User: The target is the DUF1858 domain-containing protein from Chloroflexota, and the binder is a nanobody.
Target: MKDEIVAHSLPTSDMTVAEVLEYWPETVSVFQDFKTACVGCVMAPFDTMSDVARIYQLELSEIIEALHRAVKMADQDGGPATD
Starting nanobody, the first template: QVQLVESGGGLVQAGGSLRLSCAASGYTSGIIAEGWYRQAPGKERELVAGIIIRVGMTYYADSVKGRFTISRDNAKNTVYLQMNSLKPEDTAVYYCAALSLGYGRTTYWGQGTQVTVSS

Here is the predicted structure of the unmutated complex.
Amino acid sequence: MKDEIVAHSLPTSDMTVAEVLEYWPETVSVFQDFKTACVGCVMAPFDTMSDVARIYQLELSEIIEALHRAVKMADQDGGPATD
Amino acid sequence: QVQLVESGGGLVQAGGSLRLSCAASGYTSGIIAEGWYRQAPGKERELVAGIIIRVGMTYYADSVKGRFTISRDNAKNTVYLQMNSLKPEDTAVYYCAALSLGYGRTTYWGQGTQVTVSS
């Protein structure tokens, strides 16, 4: 199941906070930045990215883009391919 | 499937402390997050605290920040909720929850443990 197209893609709006962090631990900084920059914004593990956007009246596309940037930066920094 | 068993609830005076435990058994390798919900009579169930296992990131509801601490013993598949400075408004049934990806995304629930805080 890990080799499904979704397993090799970027974070999606229907993934929970927990799923995004499980598959892309490097995104932790995105969630910490939201916690710091958005008073009252919480990152409940069981909420989807869509739920987070709806609850806090945030633009879903901006959240997804921030997550995608974090994933892509980890790839570009020549990080050891799999560490 | 996953079984969750809560323990540690009870009666305590305001200002006191309790520690809840939730032991997971069964098909636990797919669990990626755990948390504690509570439900007071006449109210909706609310998430109180959560933890994302791989990264150790935690969540707390505003009403419990600074008083409650979630932690996990990964070797025992057990999550804890340390509840300090308890208030009567913390009175509720507390439920353990686990999010698993084993056979699709599934949330498992314990049967709940009563916490009663007397004034």
The structures and binding effects discussed here are plausible, but all of them are computed and none is measured. In the first mutant, the edit is phenylalanine in place of Leu99. How does it compare with the template?

Advisor: The modelled interface neither improves nor deteriorates to any meaningful degree, so the template stays as it is. Counting straight along the nanobody chain, Leu99 lies in CDR3, where it rests against the target's Phe46. Phenylalanine keeps that contact and adds Thr16 and Glu19, while the binder's Arg105 loses its own contact with Thr16. The larger aromatic ring probably gains surface in one place at a neighbour's expense.

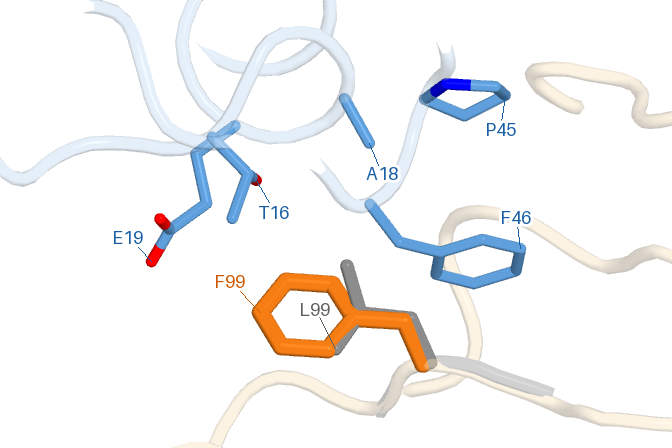
Close-up of phenylalanine in place of the binder's Leu99, with the old side chain in gray, the new one in orange and the target's Thr16, Ala18, Glu19, Pro45 and Phe46 in blue. The close-ups each come from a single predicted structure, whose polar contacts are dashed; the description keeps to bonds found in a majority of the models.

User: Next is lysine in place of Gly50, in CDR2. What does a long, charged side chain do there?

Advisor: It is computed to be strongly unfavorable, and the template is kept. Gly50 has no side chain and only grazes the target's Pro45. The model cannot settle on a reliable placement for the lysine, so there are no new contacts to interpret. A likely reason is that this close-fitting spot has little room for a long side chain.

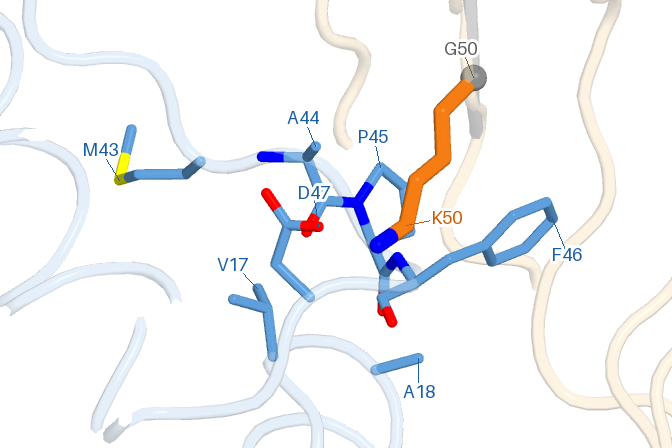
Close-up of lysine in place of the binder's Gly50, laid onto the earlier design's pose, with the target's Val17, Ala18, Met43, Ala44, Pro45, Phe46 and Asp47.

User: What about proline in place of Ala33, in CDR1?

Advisor: This mutant is far inferior to the template by the score, so the edit is not carried forward. Ala33 sits lightly against Ala18, Pro45 and Phe46 of the target. With proline, the predicted pose is too uncertain to read contacts from. Proline is both bulkier and more rigid than alanine, and either property could upset a tight fit.

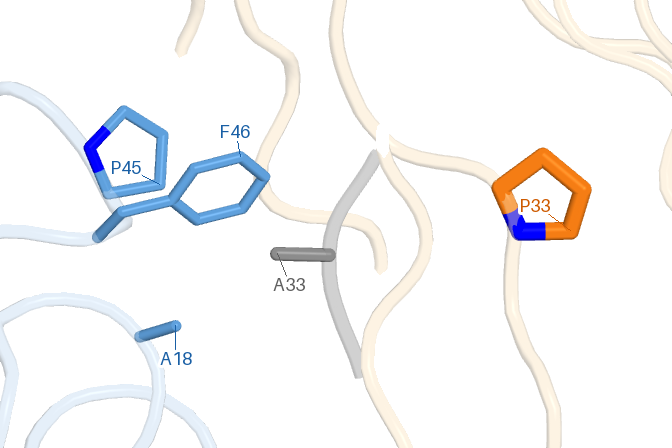
Close-up of proline in place of the binder's Ala33, laid onto the earlier design's pose, with the target's Ala18, Pro45 and Phe46.

User: Turning to CDR2, how does glycine in place of Arg54 fare?

Advisor: The modelled interaction gets weaker, and the template stands. The side chain of Arg54 hydrogen-bonds to the backbone of the target's Glu22 and lies against Glu22 and Pro25. Glycine has no side chain to do either job, and no lasting contact with the target remains at this position. The loss of those contacts is the simplest explanation.

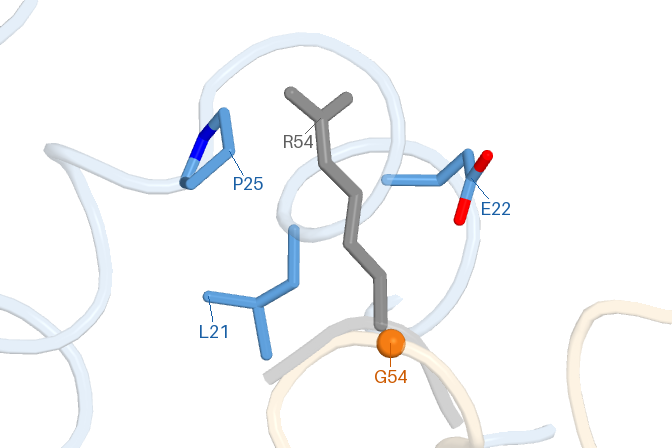
Close-up of glycine in place of the binder's Arg54, with the target's Leu21, Glu22 and Pro25.

User: Methionine in place of Arg54 would restore some length. Does that change the picture?

Advisor: It is still predicted to impair binding relative to the template, which again is unchanged. Methionine is long and flexible but uncharged, and it cannot replace arginine's hydrogen bond to the Glu22 backbone. Its position is not predicted with confidence, so any contact it might make with Pro25 is unclear. Length alone does not seem to be enough here.

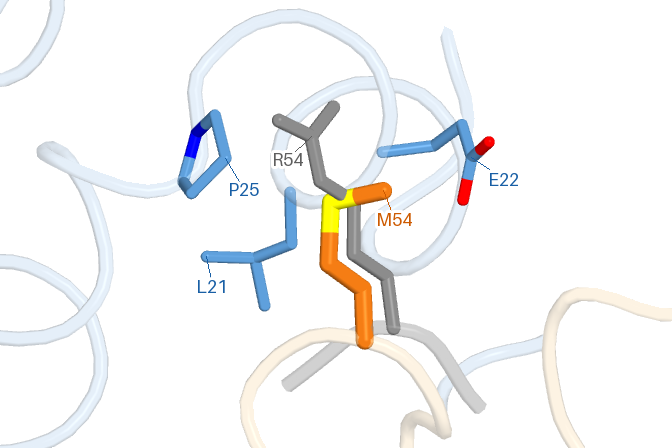
Close-up of methionine in place of the binder's Arg54, with the target's Leu21, Glu22 and Pro25.

User: And tyrosine in place of Arg54, which brings a ring and a hydroxyl group?

Advisor: By the score, this mutant too is inferior to the template, and Arg54 is retained. Tyrosine can form hydrogen bonds, but the model gives no trustworthy placement that shows it doing so. What glycine, methionine and tyrosine all lack is arginine's positive charge, which probably suits a site beside the acidic Glu22.

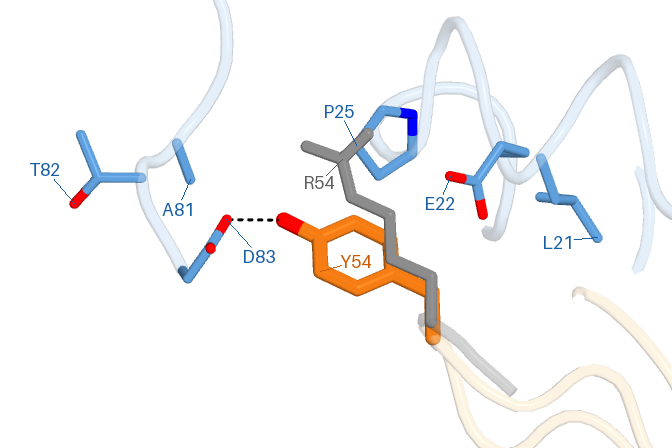
Close-up of tyrosine in place of the binder's Arg54, with the target's Leu21, Glu22, Pro25, Ala81, Thr82 and Asp83.

User: Back at Gly50, how does glutamate compare, with the opposite charge to lysine?

Advisor: The modelled interface deteriorates here as well, though less severely than with lysine, and the template keeps its glycine. Once more the new side chain has no dependable position near Pro45. Since a positive and a negative residue both do badly, the sign of the charge is unlikely to be the main problem. The shared feature is added size, perhaps made worse by placing a charge beside nonpolar Pro45.

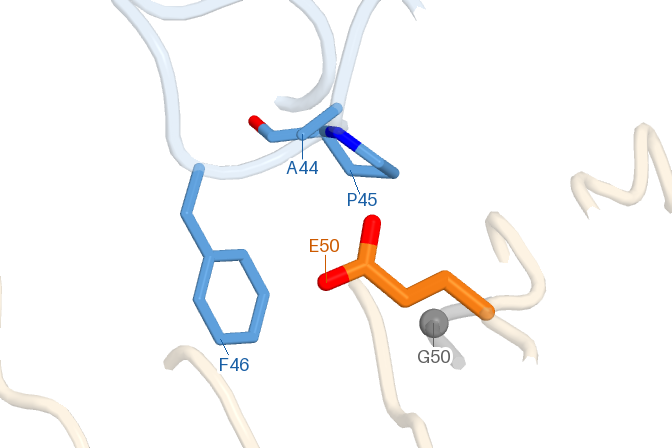
Close-up of glutamate in place of the binder's Gly50, with the target's Ala44, Pro45 and Phe46.

User: Consider valine in place of Ile52, a small trim within CDR2. What is the result?

Advisor: The edit is predicted to improve binding, and this mutant becomes the new template. Ile52 touches Val17, Ala18, Leu21 and Pro45 on the target. Valine keeps the last three and gives up Val17. A lost contact does not explain a gain, but the slightly smaller side chain may fit this nonpolar pocket with less crowding.

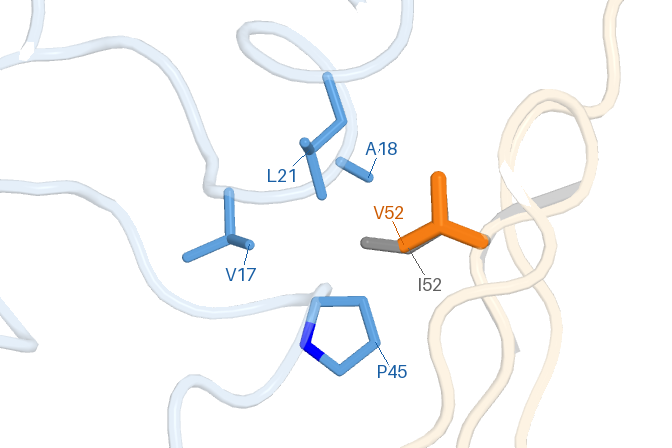
Close-up of valine in place of the binder's Ile52, with the target's Val17, Ala18, Leu21 and Pro45.

User: With Val52 in the template, what does tyrosine in place of Leu101 do in CDR3?

Advisor: It is computed to be unfavorable, so Leu101 remains. In the template, Leu101 lies against the target's Glu19. Tyrosine preserves that contact and adds hydrogen bonds to Thr16 and Glu19, which on paper looks like an advantage. The listed contacts therefore do not explain the decline. The example shows that extra hydrogen bonds in a model need not bring a better score.

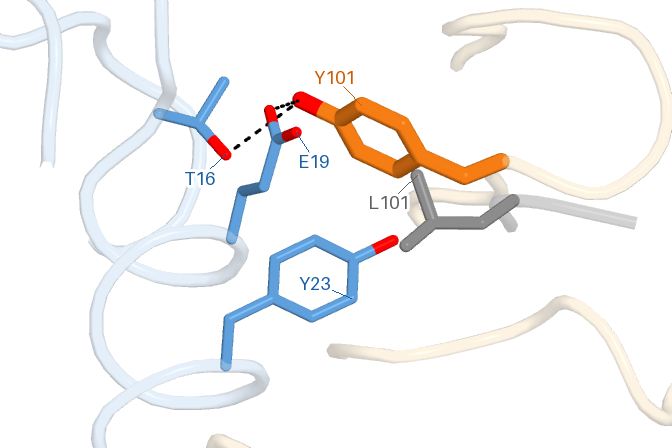
Close-up of tyrosine in place of the binder's Leu101, with the target's Thr16, Glu19 and Tyr23.

User: Leu99 could also take a larger ring. How does tryptophan in its place perform?

Advisor: The modelled interaction becomes weaker, and the template is not replaced. Leu99 now touches Thr16 and Phe46. Tryptophan holds both and reaches Glu19, while the binder's Ala33 gains contact with Phe46. In exchange, Met57 loses Phe31 and Arg105 loses Thr16. The large side chain may be displacing its neighbours, and with phenylalanine, too, added contact at this position brought no benefit.

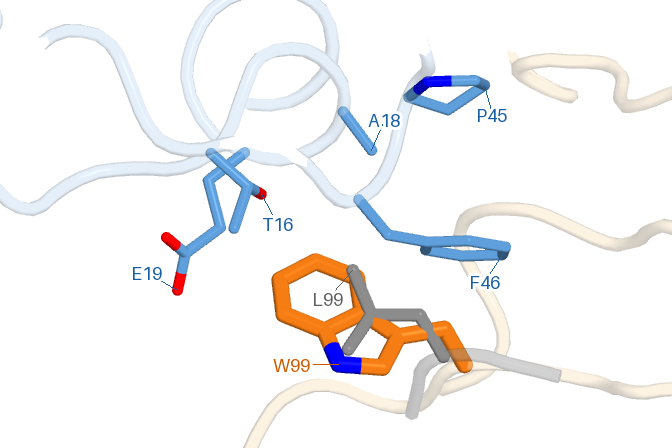
Close-up of tryptophan in place of the binder's Leu99, with the target's Thr16, Ala18, Glu19, Pro45 and Phe46.

User: At the end of CDR2, what happens with valine in place of Tyr59?

Advisor: The modelled interface improves by a large margin, and the mutant is adopted as the template. Tyr59 lies across Val42, Ala44 and Pro45 of the target. Valine keeps Val42, picks up Met43 and releases the other two. The contact count does not account for so large a gain. A compact, nonpolar side chain may simply suit Val42 and Met43 better than a bulky ring carrying a polar hydroxyl.

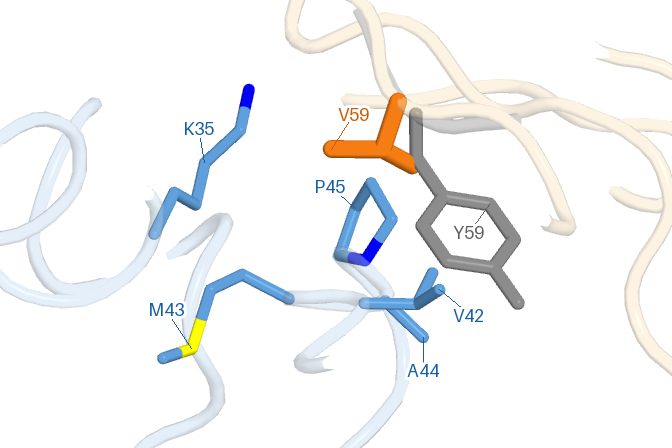
Close-up of valine in place of the binder's Tyr59, with the target's Lys35, Val42, Met43, Ala44 and Pro45.

User: Now for glutamate in place of Gly35, in CDR1. Does the site accept a charged side chain?

Advisor: Yes, the mutant is superior to the template by the score and takes its place. Gly35 only brushes Phe46. The glutamate side chain lies against Pro45 and Phe46 and hydrogen-bonds to the backbone of Phe46. Nearby, Ala33 gains contact with Phe46, although Val59 loses Met43. The new hydrogen bond is a reasonable explanation for the gain.

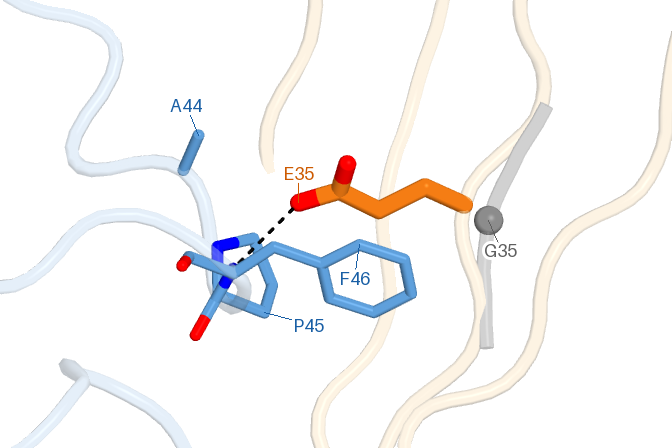
Close-up of glutamate in place of the binder's Gly35, with the target's Ala44, Pro45 and Phe46.

User: Would methionine in place of Glu35 do as well, since it is similar in length but uncharged?

Advisor: No, it is predicted to impair binding compared with the template, and Glu35 stays. Methionine still covers Pro45 and Phe46, but the hydrogen bond to the Phe46 backbone disappears, and Ala33 no longer touches Phe46. Because the direct nonpolar contacts survive, the comparison suggests that glutamate's polar group contributes more than bulk.

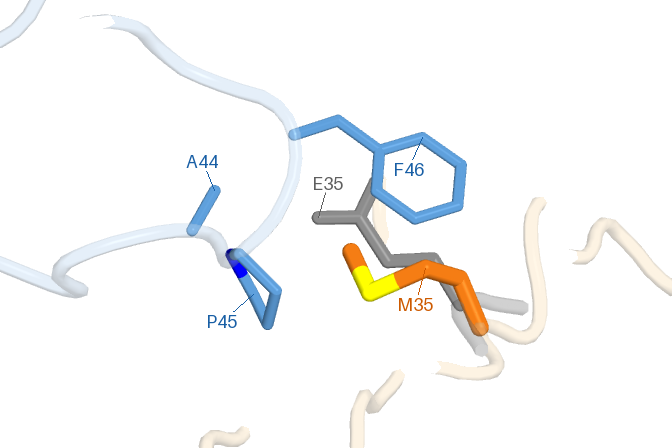
Close-up of methionine in place of the binder's Glu35, with the target's Ala44, Pro45 and Phe46.

User: Ala33 now touches Phe46. What does leucine in place of Ala33 do?

Advisor: The modelled interface deteriorates greatly, and the template keeps alanine. The model offers no reliable position for leucine, so its contacts cannot be compared. Leucine is flexible where proline is rigid, yet both score far below alanine. Their common trait is greater size, which points to a lack of space.

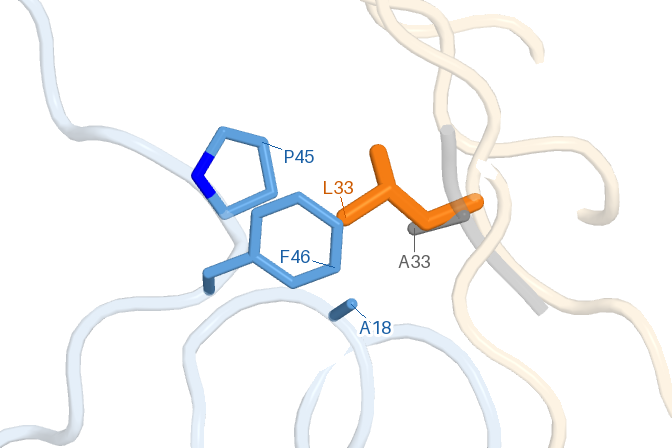
Close-up of leucine in place of the binder's Ala33, with the target's Ala18, Pro45 and Phe46.

User: In CDR3, how does lysine in place of Arg105 compare, with the positive charge kept?

Advisor: It is computed to be neither favorable nor unfavorable, and the template remains in use. The Arg105 side chain hydrogen-bonds to the backbone of the target's Asp14, touches Thr16 and Glu19, and forms a salt bridge with Glu19. Lysine keeps the Glu19 contact and salt bridge but loses the links to Asp14 and Thr16. The retained charge pairing may be what holds the score level.

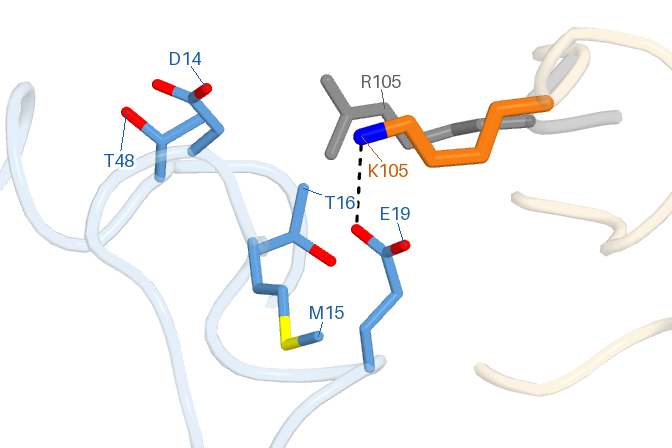
Close-up of lysine in place of the binder's Arg105, with the target's Asp14, Met15, Thr16, Glu19 and Thr48.

User: And valine in place of Glu34, beside the tight Ala33 site?

Advisor: The predicted binding is essentially unchanged, so the template is too. Glu34 makes only slight contact with Phe46, and so does valine. Arg105 loses its packing against Glu19 in this model, but without a visible penalty. A residue so marginal to the interface probably has little influence on it, whether charged or nonpolar.

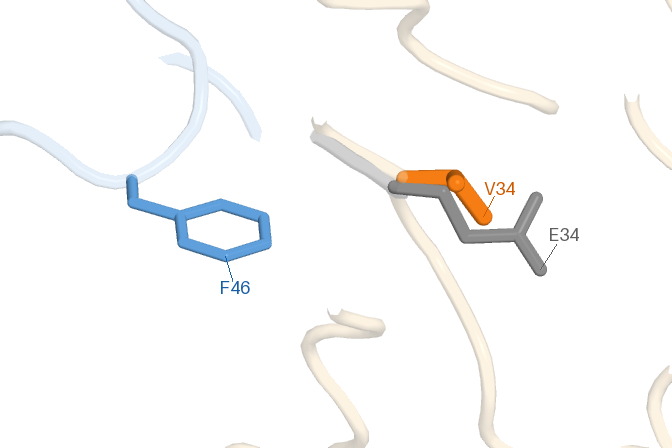
Close-up of valine in place of the binder's Glu34, with the target's Phe46.

User: What is the effect of proline in place of Val55, next to Arg54?

Advisor: The modelled interaction is weakened, and Val55 is retained. Val55 nestles against Leu21, Pro25 and Val28. Proline keeps Leu21 and Val28 but loses Pro25. Arg54 gains a salt bridge with Glu22 yet gives up its packing against Glu22 and Pro25. Proline's rigidity may disturb this part of the loop, and the new salt bridge does not make up for it.

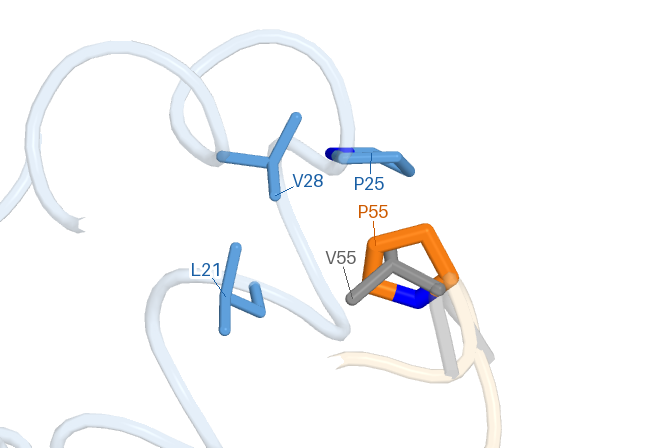
Close-up of proline in place of the binder's Val55, with the target's Leu21, Pro25 and Val28.

User: How about tyrosine in place of Arg105, which gives up the charge?

Advisor: This edit is predicted to impair binding, and the template stands. Tyrosine touches Glu19 and hydrogen-bonds to Glu19 and Tyr23, but the salt bridge and the link to the Asp14 backbone are gone. Leu101 also loses contact with Glu19. Lysine held its ground here without the Asp14 link, so the missing positive charge is the likelier cause.

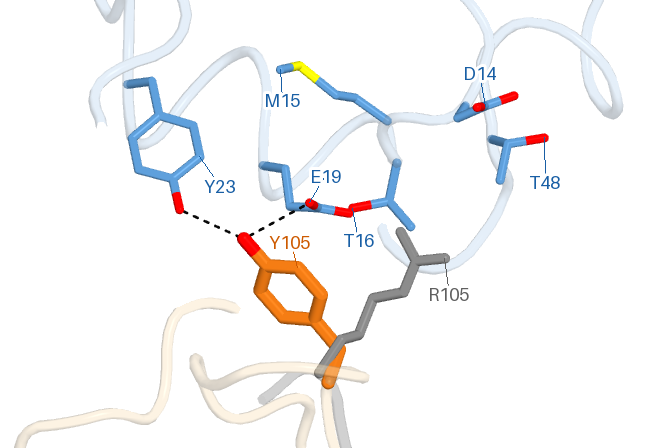
Close-up of tyrosine in place of the binder's Arg105, with the target's Asp14, Met15, Thr16, Glu19, Tyr23 and Thr48.

User: Which design is the best overall, and what does this target want from a binder?

Advisor: The best is the template carrying Val52, Val59 and Glu35, which is far superior to the starting nanobody by the score.
Best design: QVQLVESGGGLVQAGGSLRLSCAASGYTSGIIAEEWYRQAPGKERELVAGIVIRVGMTVYADSVKGRFTISRDNAKNTVYLQMNSLKPEDTAVYYCAALSLGYGRTTYWGQGTQVTVSS

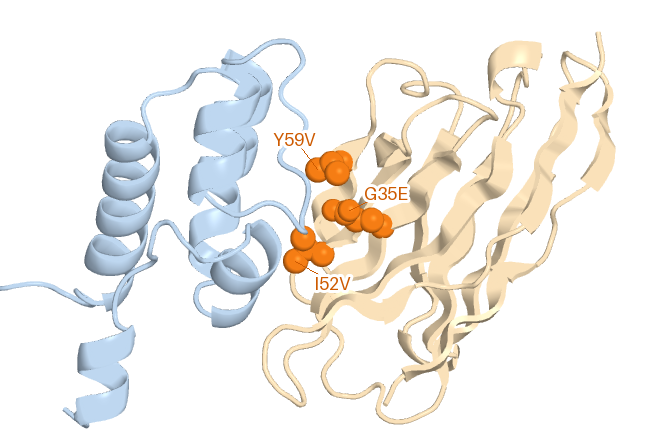
The whole final complex, with the target in pale blue, the binder in pale orange and the side chains at positions 35, 52 and 59, which differ from the start, as orange spheres.

The predictions favor three kinds of match. The first is compact, nonpolar CDR2 side chains. Val52 meets Ala18, Leu21 and Pro45, Val55 meets Leu21, Pro25 and Val28, and Val59 meets Val42. Valine beats isoleucine at 52 and tyrosine at 59, though the contacts do not fully show why. At 55, proline is best avoided.

The second is well-placed polar groups. Position 54 favors arginine, which reaches the Glu22 backbone; glycine, methionine and tyrosine all fall short. Position 105 favors a positive charge facing Glu19, with arginine and lysine about equal and tyrosine worse. Position 35 favors glutamate, which bonds to the Phe46 backbone, over glycine or methionine.

The third is restraint where space seems short. Position 33 favors alanine over proline or leucine, and position 50 favors glycine over lysine or glutamate. In CDR3, leucine serves well at 99, against Thr16 and Phe46: phenylalanine adds nothing and tryptophan is worse. Leucine is also preferred to tyrosine at 101, near Glu19 and Tyr23, for reasons the contacts leave open. Position 34 appears tolerant, at least of valine.

More contacts or hydrogen bonds do not by themselves mean a better predicted binder here. What the predictions reward is small nonpolar side chains on the nonpolar surface, positive charge beside Glu19 and Glu22, and a polar partner for the Phe46 backbone.